# Side-chain swaps in a minibinder against ribosomal protein bS20

This site on small ribosomal subunit protein bS20, from Brucella abortus biovar 1, poses a mixed chemical problem. Its helices are crowded with arginine and lysine, with small hydrophobic patches between them, so a binder must cover nonpolar surface while accommodating long, charged side chains.

Target sequence: MANTPSAKKAVRKIAARTEINKSRRSRVRTFVRKLEDALLSGDKQAAEVAFKAVEPELMRAASKGVVHKNTAARKVSRLAKRVKALNA

Starting 68-residue binder: DDEAIVAVLRRLAEELQMAKFRSEDDDDAKARVAELKEEFIEEIAKLYDPEIREEFMKVLETILDDDD

Modelled complex:
Amino acid sequence: MANTPSAKKAVRKIAARTEINKSRRSRVRTFVRKLEDALLSGDKQAAEVAFKAVEPELMRAASKGVVHKNTAARKVSRLAKRVKALNA
Amino acid sequence: DDEAIVAVLRRLAEELQMAKFRSEDDDDAKARVAELKEEFIEEIAKLYDPEIREEFMKVLETILDDDD
């Protein structure tokens, strides 16, 4: 037998997780976009506020398996450096 | 064996999702996305059951969709 019932159950689980992870990725992207906008405007205080929201969202995405933890940490570090480099 | 192929596709889907996320600000990750997409499609073609093939094509489309 081609194991069709087991394989069909598995693909449905993969599809459901894929949809959830797409939503989690989209949420993180929204927070990052708000920070990118603040960085573009040069407003350090706005960028610091936005970064305080972005950091926990990236860490949460890593804990949910949407992004590798090393990727999340690297992105947080790069964003923090960009915020720090604004007109202080 | 479709069950073995599904296990490979599960791993590829996880890798593809992570590469897709990184690809927004990393050109190397964009190349990785293209590579993983090709591998995913090649593995789908090995599946015996056409319903499962179609379901995995939908999974691929969902992963690559950025319209949020």

All structures and binding outcomes here are predictions, with no experiment behind them. Each round was built on the running best, and only swaps that improved on it were carried forward.

## Round 1: Glu3Ala, Met18Gln, Val59Ile

In the starting binder, Glu3 hydrogen-bonded to target Ser6, Met18 lay against the target's Gly65–His68 loop, and Val59 touched target Ala15 and Thr18. Predicted binding was essentially unchanged by the swaps. Ile59 also reached target Ile14, Gln18 traded packing for a backbone hydrogen bond, and Ala3 lost its bond, so gains and losses may have cancelled.

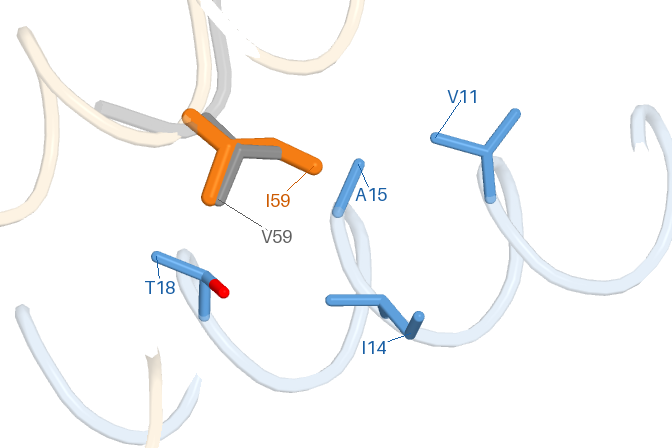
Val59Ile near target Val11, Ile14, Ala15 and Thr18, with the old side chain gray, the new orange and target residues blue. Only one of the repeated predictions is pictured each time, with dashes for its possible hydrogen bonds; only those that persist from model to model count as bonds in the text.

## Round 2: Phe21Ala, Glu24Gly

Binder Phe21 sat among target Arg25, Val28, Leu58 and Val67, and Glu24 formed a salt bridge with target Arg29. The variant's affinity was estimated to be far lower than that of the running best. The binder could no longer be placed reliably, suggesting that one or both side chains had anchored it.

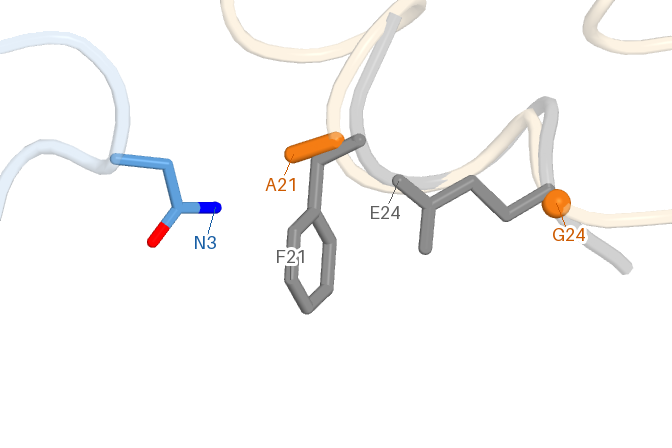
Phe21Ala and Glu24Gly, with the old binder overlaid on the new pose and target Asn3 drawn.

## Round 3: Glu14Asp, Tyr48Glu, Asp66Glu

Binder Glu14 had no stable partner, while Tyr48 and Asp66 only grazed target Ala2 and Arg29, respectively. With these swaps present, the binder's hold was predicted to tighten, and all three were kept. Asp14 paired with target Arg17, and Glu66 bridged target Arg25 and Arg29, while Glu48 made no lasting contact. Better-placed carboxylates probably helped, though no swap was tested alone.

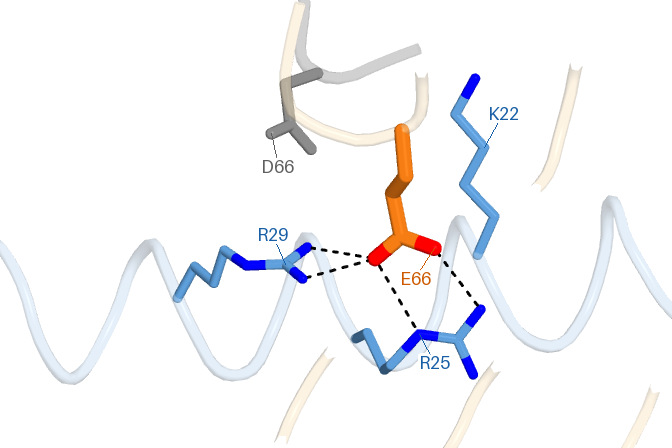
Asp66Glu beside target Lys22, Arg25 and Arg29.

## Round 4: Phe21Ala, Glu66Met, Asp67His

Binder Phe21 now rested on target Arg25, Arg29, Val67 and Thr71, Glu66 paired with both arginines, and Asp67 brushed target Arg29. This mutant's modelled binding was diminished. The pose shifted, Ala21 and His67 made only glancing contacts, and Met66 packed without salt bridges. Losing the ring, the charge or both could account for it.

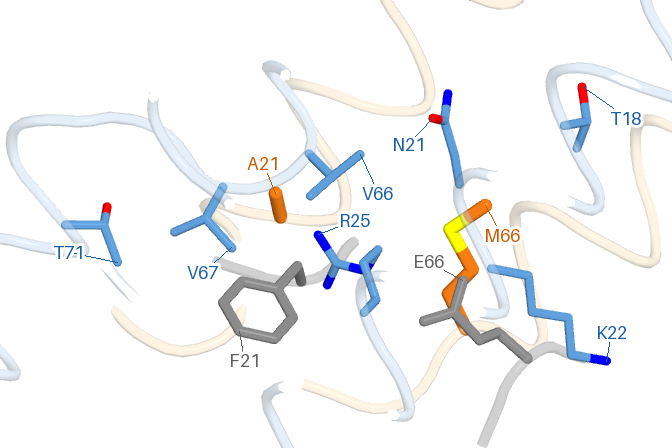
Glu66Met and Phe21Ala with target residues including Lys22, Arg25, Val67 and Thr71.

## Round 5: Asp2Ile, Glu3Ile, Glu24Trp

Binder Asp2 and Glu3 lacked consistent contacts, whereas Glu24 paired with target Arg29. In the model, the swaps left the binder no better or worse at binding. Trp24 lay against target Arg29 and Val32, so its broad ring may have made up for the lost salt bridge.

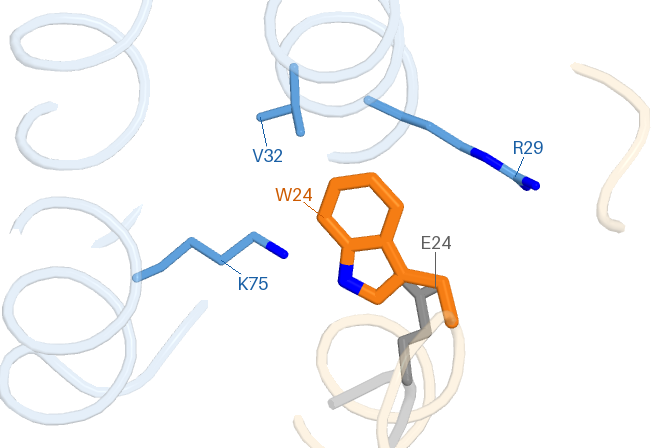
Glu24Trp near target Arg29, Val32 and Lys75.

## Round 6: Val59Ile

Val59, in the binder's third helix, touched target Ala15. Introduced alone, the swap improved the computed affinity and was carried forward. Isoleucine's extra carbon reached target Ile14, probably filling the hydrophobic patch more completely. In round 1, the accompanying swaps or the different background may have masked this benefit.

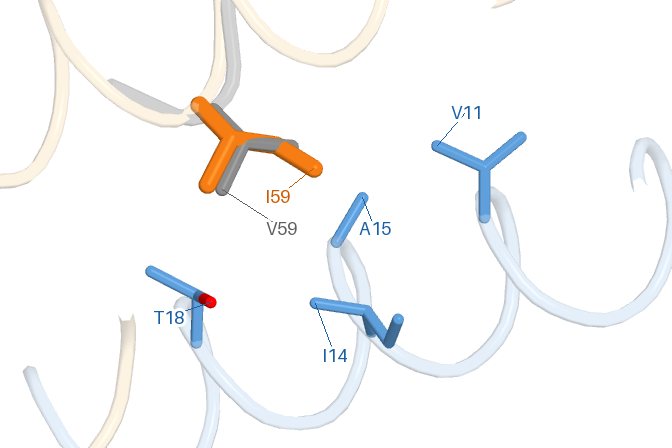
Val59Ile facing target Val11, Ile14, Ala15 and Thr18.

## Round 7: Phe21Asp

Phe21, in the binder's first helix, contacted target Arg25, Arg29, Val67 and Thr71. Predicted binding weakened sharply relative to the running best. Asp21 still touched target Val67 and hydrogen-bonded to the backbone of target His68, but lost the arginine packing. Despite its positive surroundings, this spot apparently preferred a large ring to a small acid.

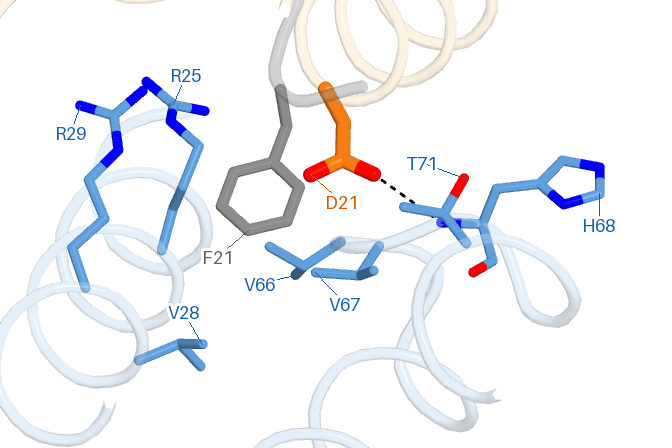
Phe21Asp among target residues including Arg25, Arg29, Val67 and His68.

## Round 8: Met18Gln, Phe21Ile, Arg22Thr

Binder Met18 covered target Val66, Val67 and His68, Phe21 lay between that loop and the arginines, and Arg22 sat near the like-charged target Arg74. Affinity was estimated to be far lower than for the running best. Gln18 exchanged loop packing for a hydrogen bond, and Ile21 missed target Arg29 and Thr71. Any relief of repulsion by Thr22 was apparently outweighed.

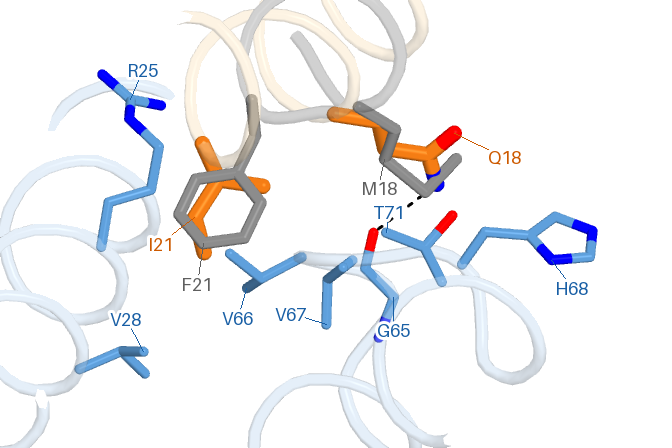
Phe21Ile and Met18Gln with target Arg25, Val28, Gly65–His68 and Thr71.

## Round 9: Phe21Tyr, Asp68Gln

Binder Phe21 lay on target Arg25, Arg29, Val67 and Thr71, and the terminal Asp68 skimmed target Arg29. With both swaps, the binder's grip was expected to stay about the same. Tyr21 kept those partners and Gln68 had none, consistent with the aromatic ring being what mattered.

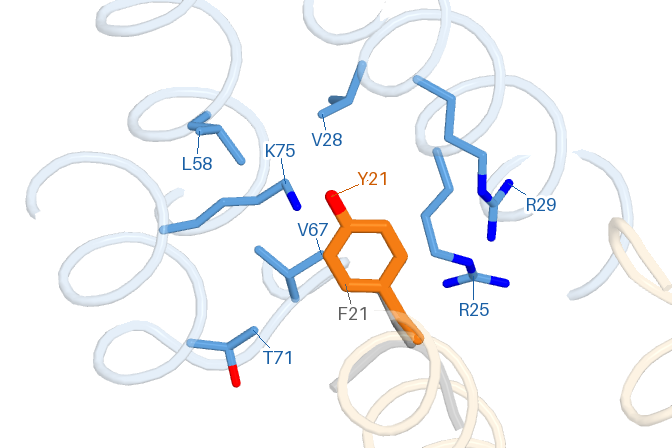
Phe21Tyr among target residues including Arg25, Arg29, Val67 and Thr71.

## Round 10: Arg10Asp, Asp14Gln, Phe56Ala

Binder Arg10 touched target Ile14 and lay near target Arg17, the partner of binder Asp14, while Phe56 covered target Val11 and Ile14. The mutant's predicted binding was preserved. Asp10 took over the salt bridge, plausibly compensating for Gln14. Ala56 lost most of its packing, but binder Val6 now met target Ala10 and Val11.

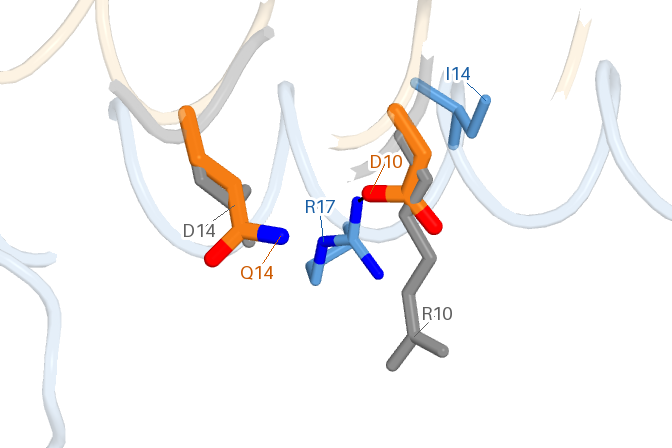
Arg10Asp and Asp14Gln beside target Ile14 and Arg17.

## Round 11: Glu3Ala

In the running best, binder Glu3 touched target Asn3 and Ala7 and hydrogen-bonded to target Ser6. In the model, alanine appeared to make binding neither stronger nor weaker. Ala3 gave up these contacts, which suggests they contributed little.

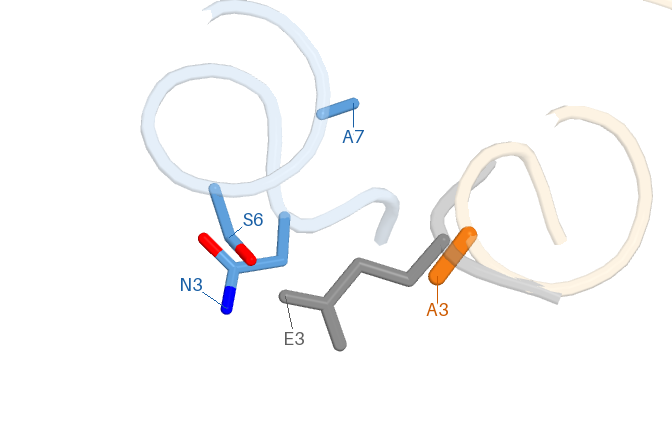
Glu3Ala near target Asn3, Ser6 and Ala7.

## Round 12: Glu24Gly, Phe56Ala, Glu66Met

Binder Glu24 and Glu66 both paired with target Arg29, Glu66 also with target Arg25, and Phe56 rested on target Val11 and Ile14. Introduced together, the swaps compromised the computed affinity. Those salt bridges vanished, and Ala56 scarcely reached the target. Since Phe56Ala was tolerated in round 10, the lost acids were the likelier cause.

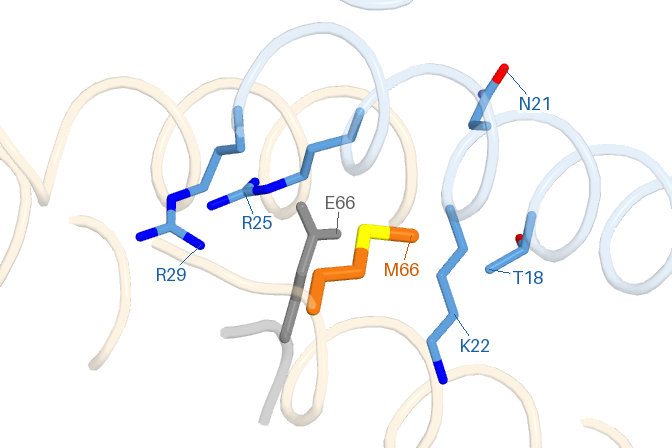
Glu66Met with target Thr18, Asn21, Lys22, Arg25 and Arg29.

## Round 13: Asp65Ala, Asp67His

Near the binder's C-terminus, Asp65 had no regular partner and Asp67 only grazed target Arg29. Predicted binding improved slightly, making this the running best. His67 settled against target Arg29, while Ala65 stayed free. The added packing, or alanine's preference for helices, may explain the small gain.

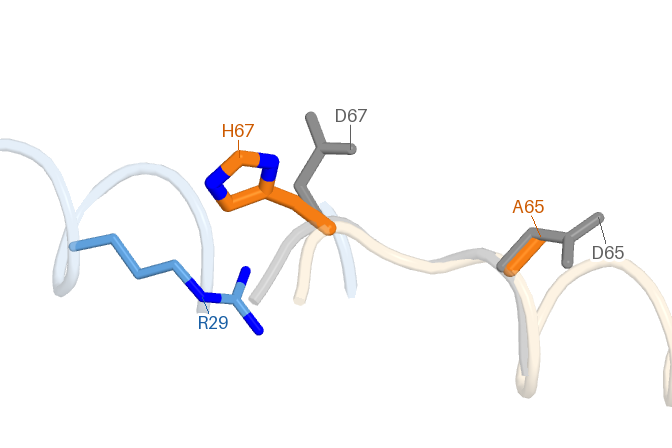
Asp67His and Asp65Ala with target Arg29.

## Round 14: Asp2Tyr

Binder Asp2 made only a marginal contact with target Ala7. The variant's affinity was estimated to be close to that of the running best. Tyr2 touched target Asn3 and hydrogen-bonded to target Ser6, again suggesting that contacts at this end counted for little.

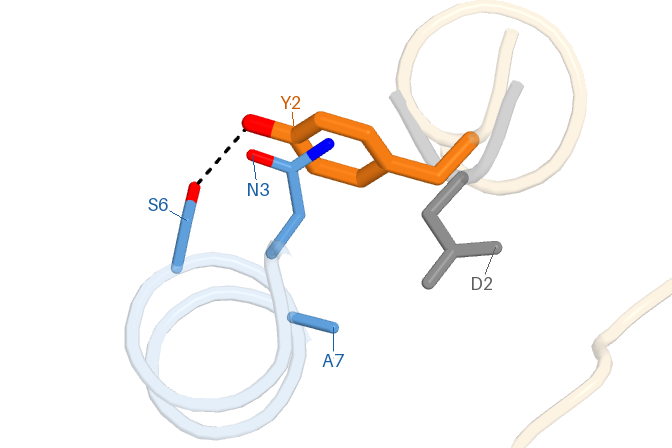
Asp2Tyr near target Asn3, Ser6 and Ala7.

## Round 15: Gln17Asn, Asp26Val, Phe56Met

Binder Gln17 touched target Thr18 and hydrogen-bonded to target Arg25, Asp26 bridged target Arg74 and Arg78, and Phe56 covered target Val11 and Ile14. With these swaps, the binder's hold was predicted to loosen greatly. Asn17 kept the hydrogen bond and Met56 the packing, but Val26 lost its bridges. Binder Met18 and Phe21 also lost contacts, so the central interface may have been disturbed.

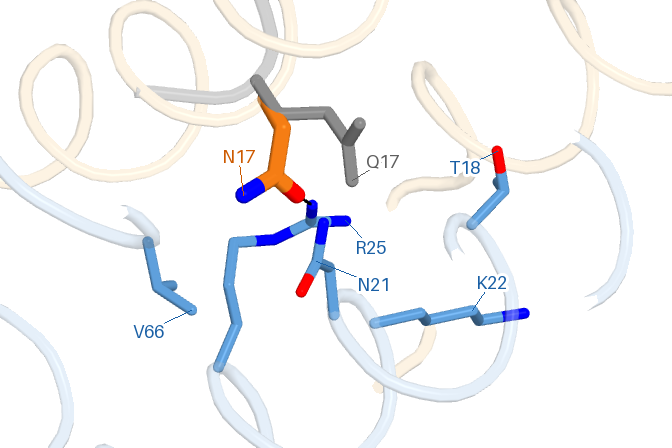
Gln17Asn among target Thr18, Asn21, Lys22, Arg25 and Val66.

## Round 16: Asp25Lys, Asp49Ser, Glu66Ala

Binder Asp25 paired with target Lys75, Asp49 brushed target Thr4, and Glu66 bridged target Arg25 and Arg29. This mutant's modelled binding was greatly diminished. Lys25 and Ser49 found no partners, and Ala66 retained only packing and a backbone hydrogen bond. Removing salt bridges while adding positive charge probably suited this basic surface poorly.

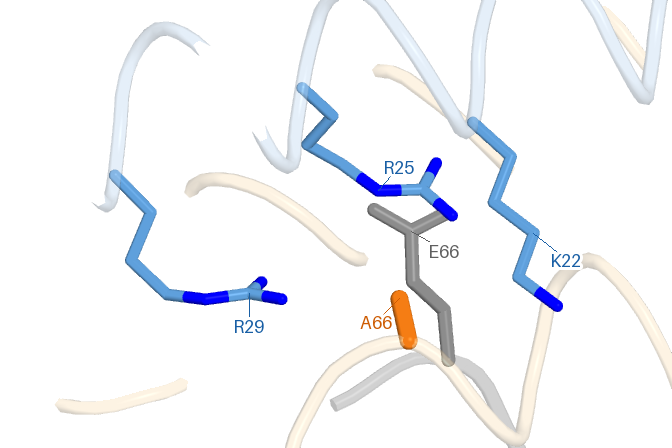
Glu66Ala beside target Lys22, Arg25 and Arg29.

## Round 17: Asp26Asn, Phe56Ala

Asp26, in a binder loop, paired with target Arg74 and Arg78, while Phe56 lay over target Val11 and Ile14. In the model, the swaps left binding about as strong as before. Both new side chains made only faint contact, so neither original seemed essential. The lost bridges alone were therefore unlikely to explain round 15.

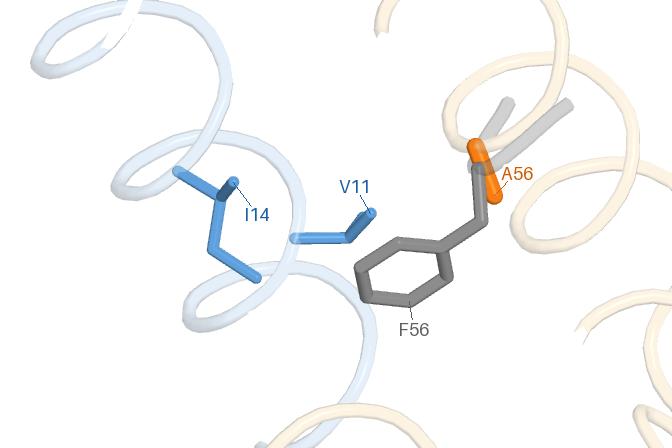
Phe56Ala facing target Val11 and Ile14.

## Round 18: Met18Gln, Glu24Ala, Asp26Asn

Binder Met18 covered the target's Val66–His68 stretch, Glu24 paired with target Arg29, and Asp26 with target Arg74 and Arg78. Together, the swaps severely compromised the predicted affinity. Gln18 bonded to the backbone of target Gly65 but packed less, and both acids' bridges disappeared. Given round 17, the swaps at binder positions 18 and 24 were the stronger suspects.

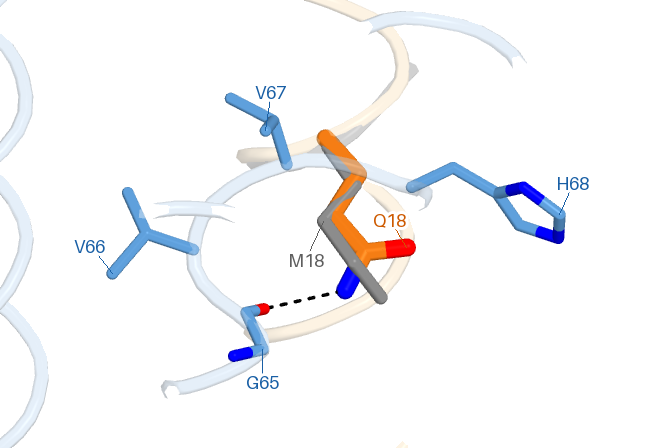
Met18Gln against target Gly65, Val66, Val67 and His68.

## Round 19: Asp14Gln, Glu24Gly

Binder Asp14 and Glu24 formed salt bridges with target Arg17 and Arg29, respectively. Computed binding weakened greatly relative to the running best. Neither replacement held a contact. Unlike in round 10, no acid at binder position 10 could stand in, and glycine may also have destabilized the first helix.

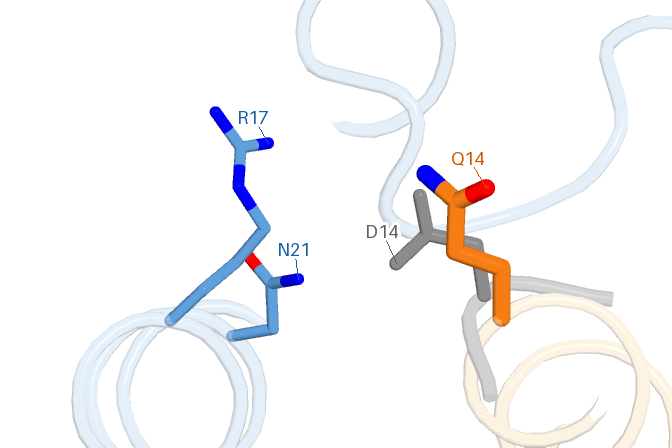
Asp14Gln near target Arg17 and Asn21.

## What this target wants from a binder

The overall best design came from round 13 and carried Glu14Asp, Tyr48Glu, Val59Ile, Asp65Ala, Asp66Glu and Asp67His. It was predicted to bind far better than the start, with a confidently modelled interface.

Final sequence: DDEAIVAVLRRLADELQMAKFRSEDDDDAKARVAELKEEFIEEIAKLEDPEIREEFMKILETILAEHD

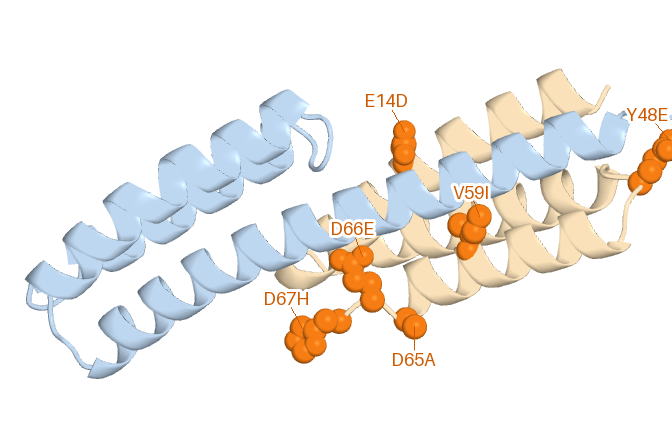
The final complex, with the target pale blue, the binder pale orange and side chains that differ from the start as orange spheres.

The predictions favored an aromatic ring, phenylalanine or tyrosine, at binder position 21, lying against target Arg25, Arg29, Val67 and Thr71. They also favored isoleucine over valine at binder position 59, against target Ile14 and Ala15. Methionine at binder position 18 seemed to suit the target loop, although it was never changed alone.

Around these contacts, the predictions favored well-placed acids: binder Asp14 for target Arg17, Glu24 for target Arg29, Glu66 for target Arg25 and Arg29, and possibly Asp25 for target Lys75. That evidence came from combined swaps, in which binder Asp10 and Trp24 appeared to be workable alternatives. Binder Ala65 and His67 together added a little, while positions 2, 3 and 68 were permissive and position 56 could accept alanine.

The predictions argued against a small or nonaromatic residue at binder position 21 and against leaving target Arg17 without an acidic partner. Every variant with glycine or alanine at binder position 24, or without an acid at position 66, was also predicted to bind more weakly.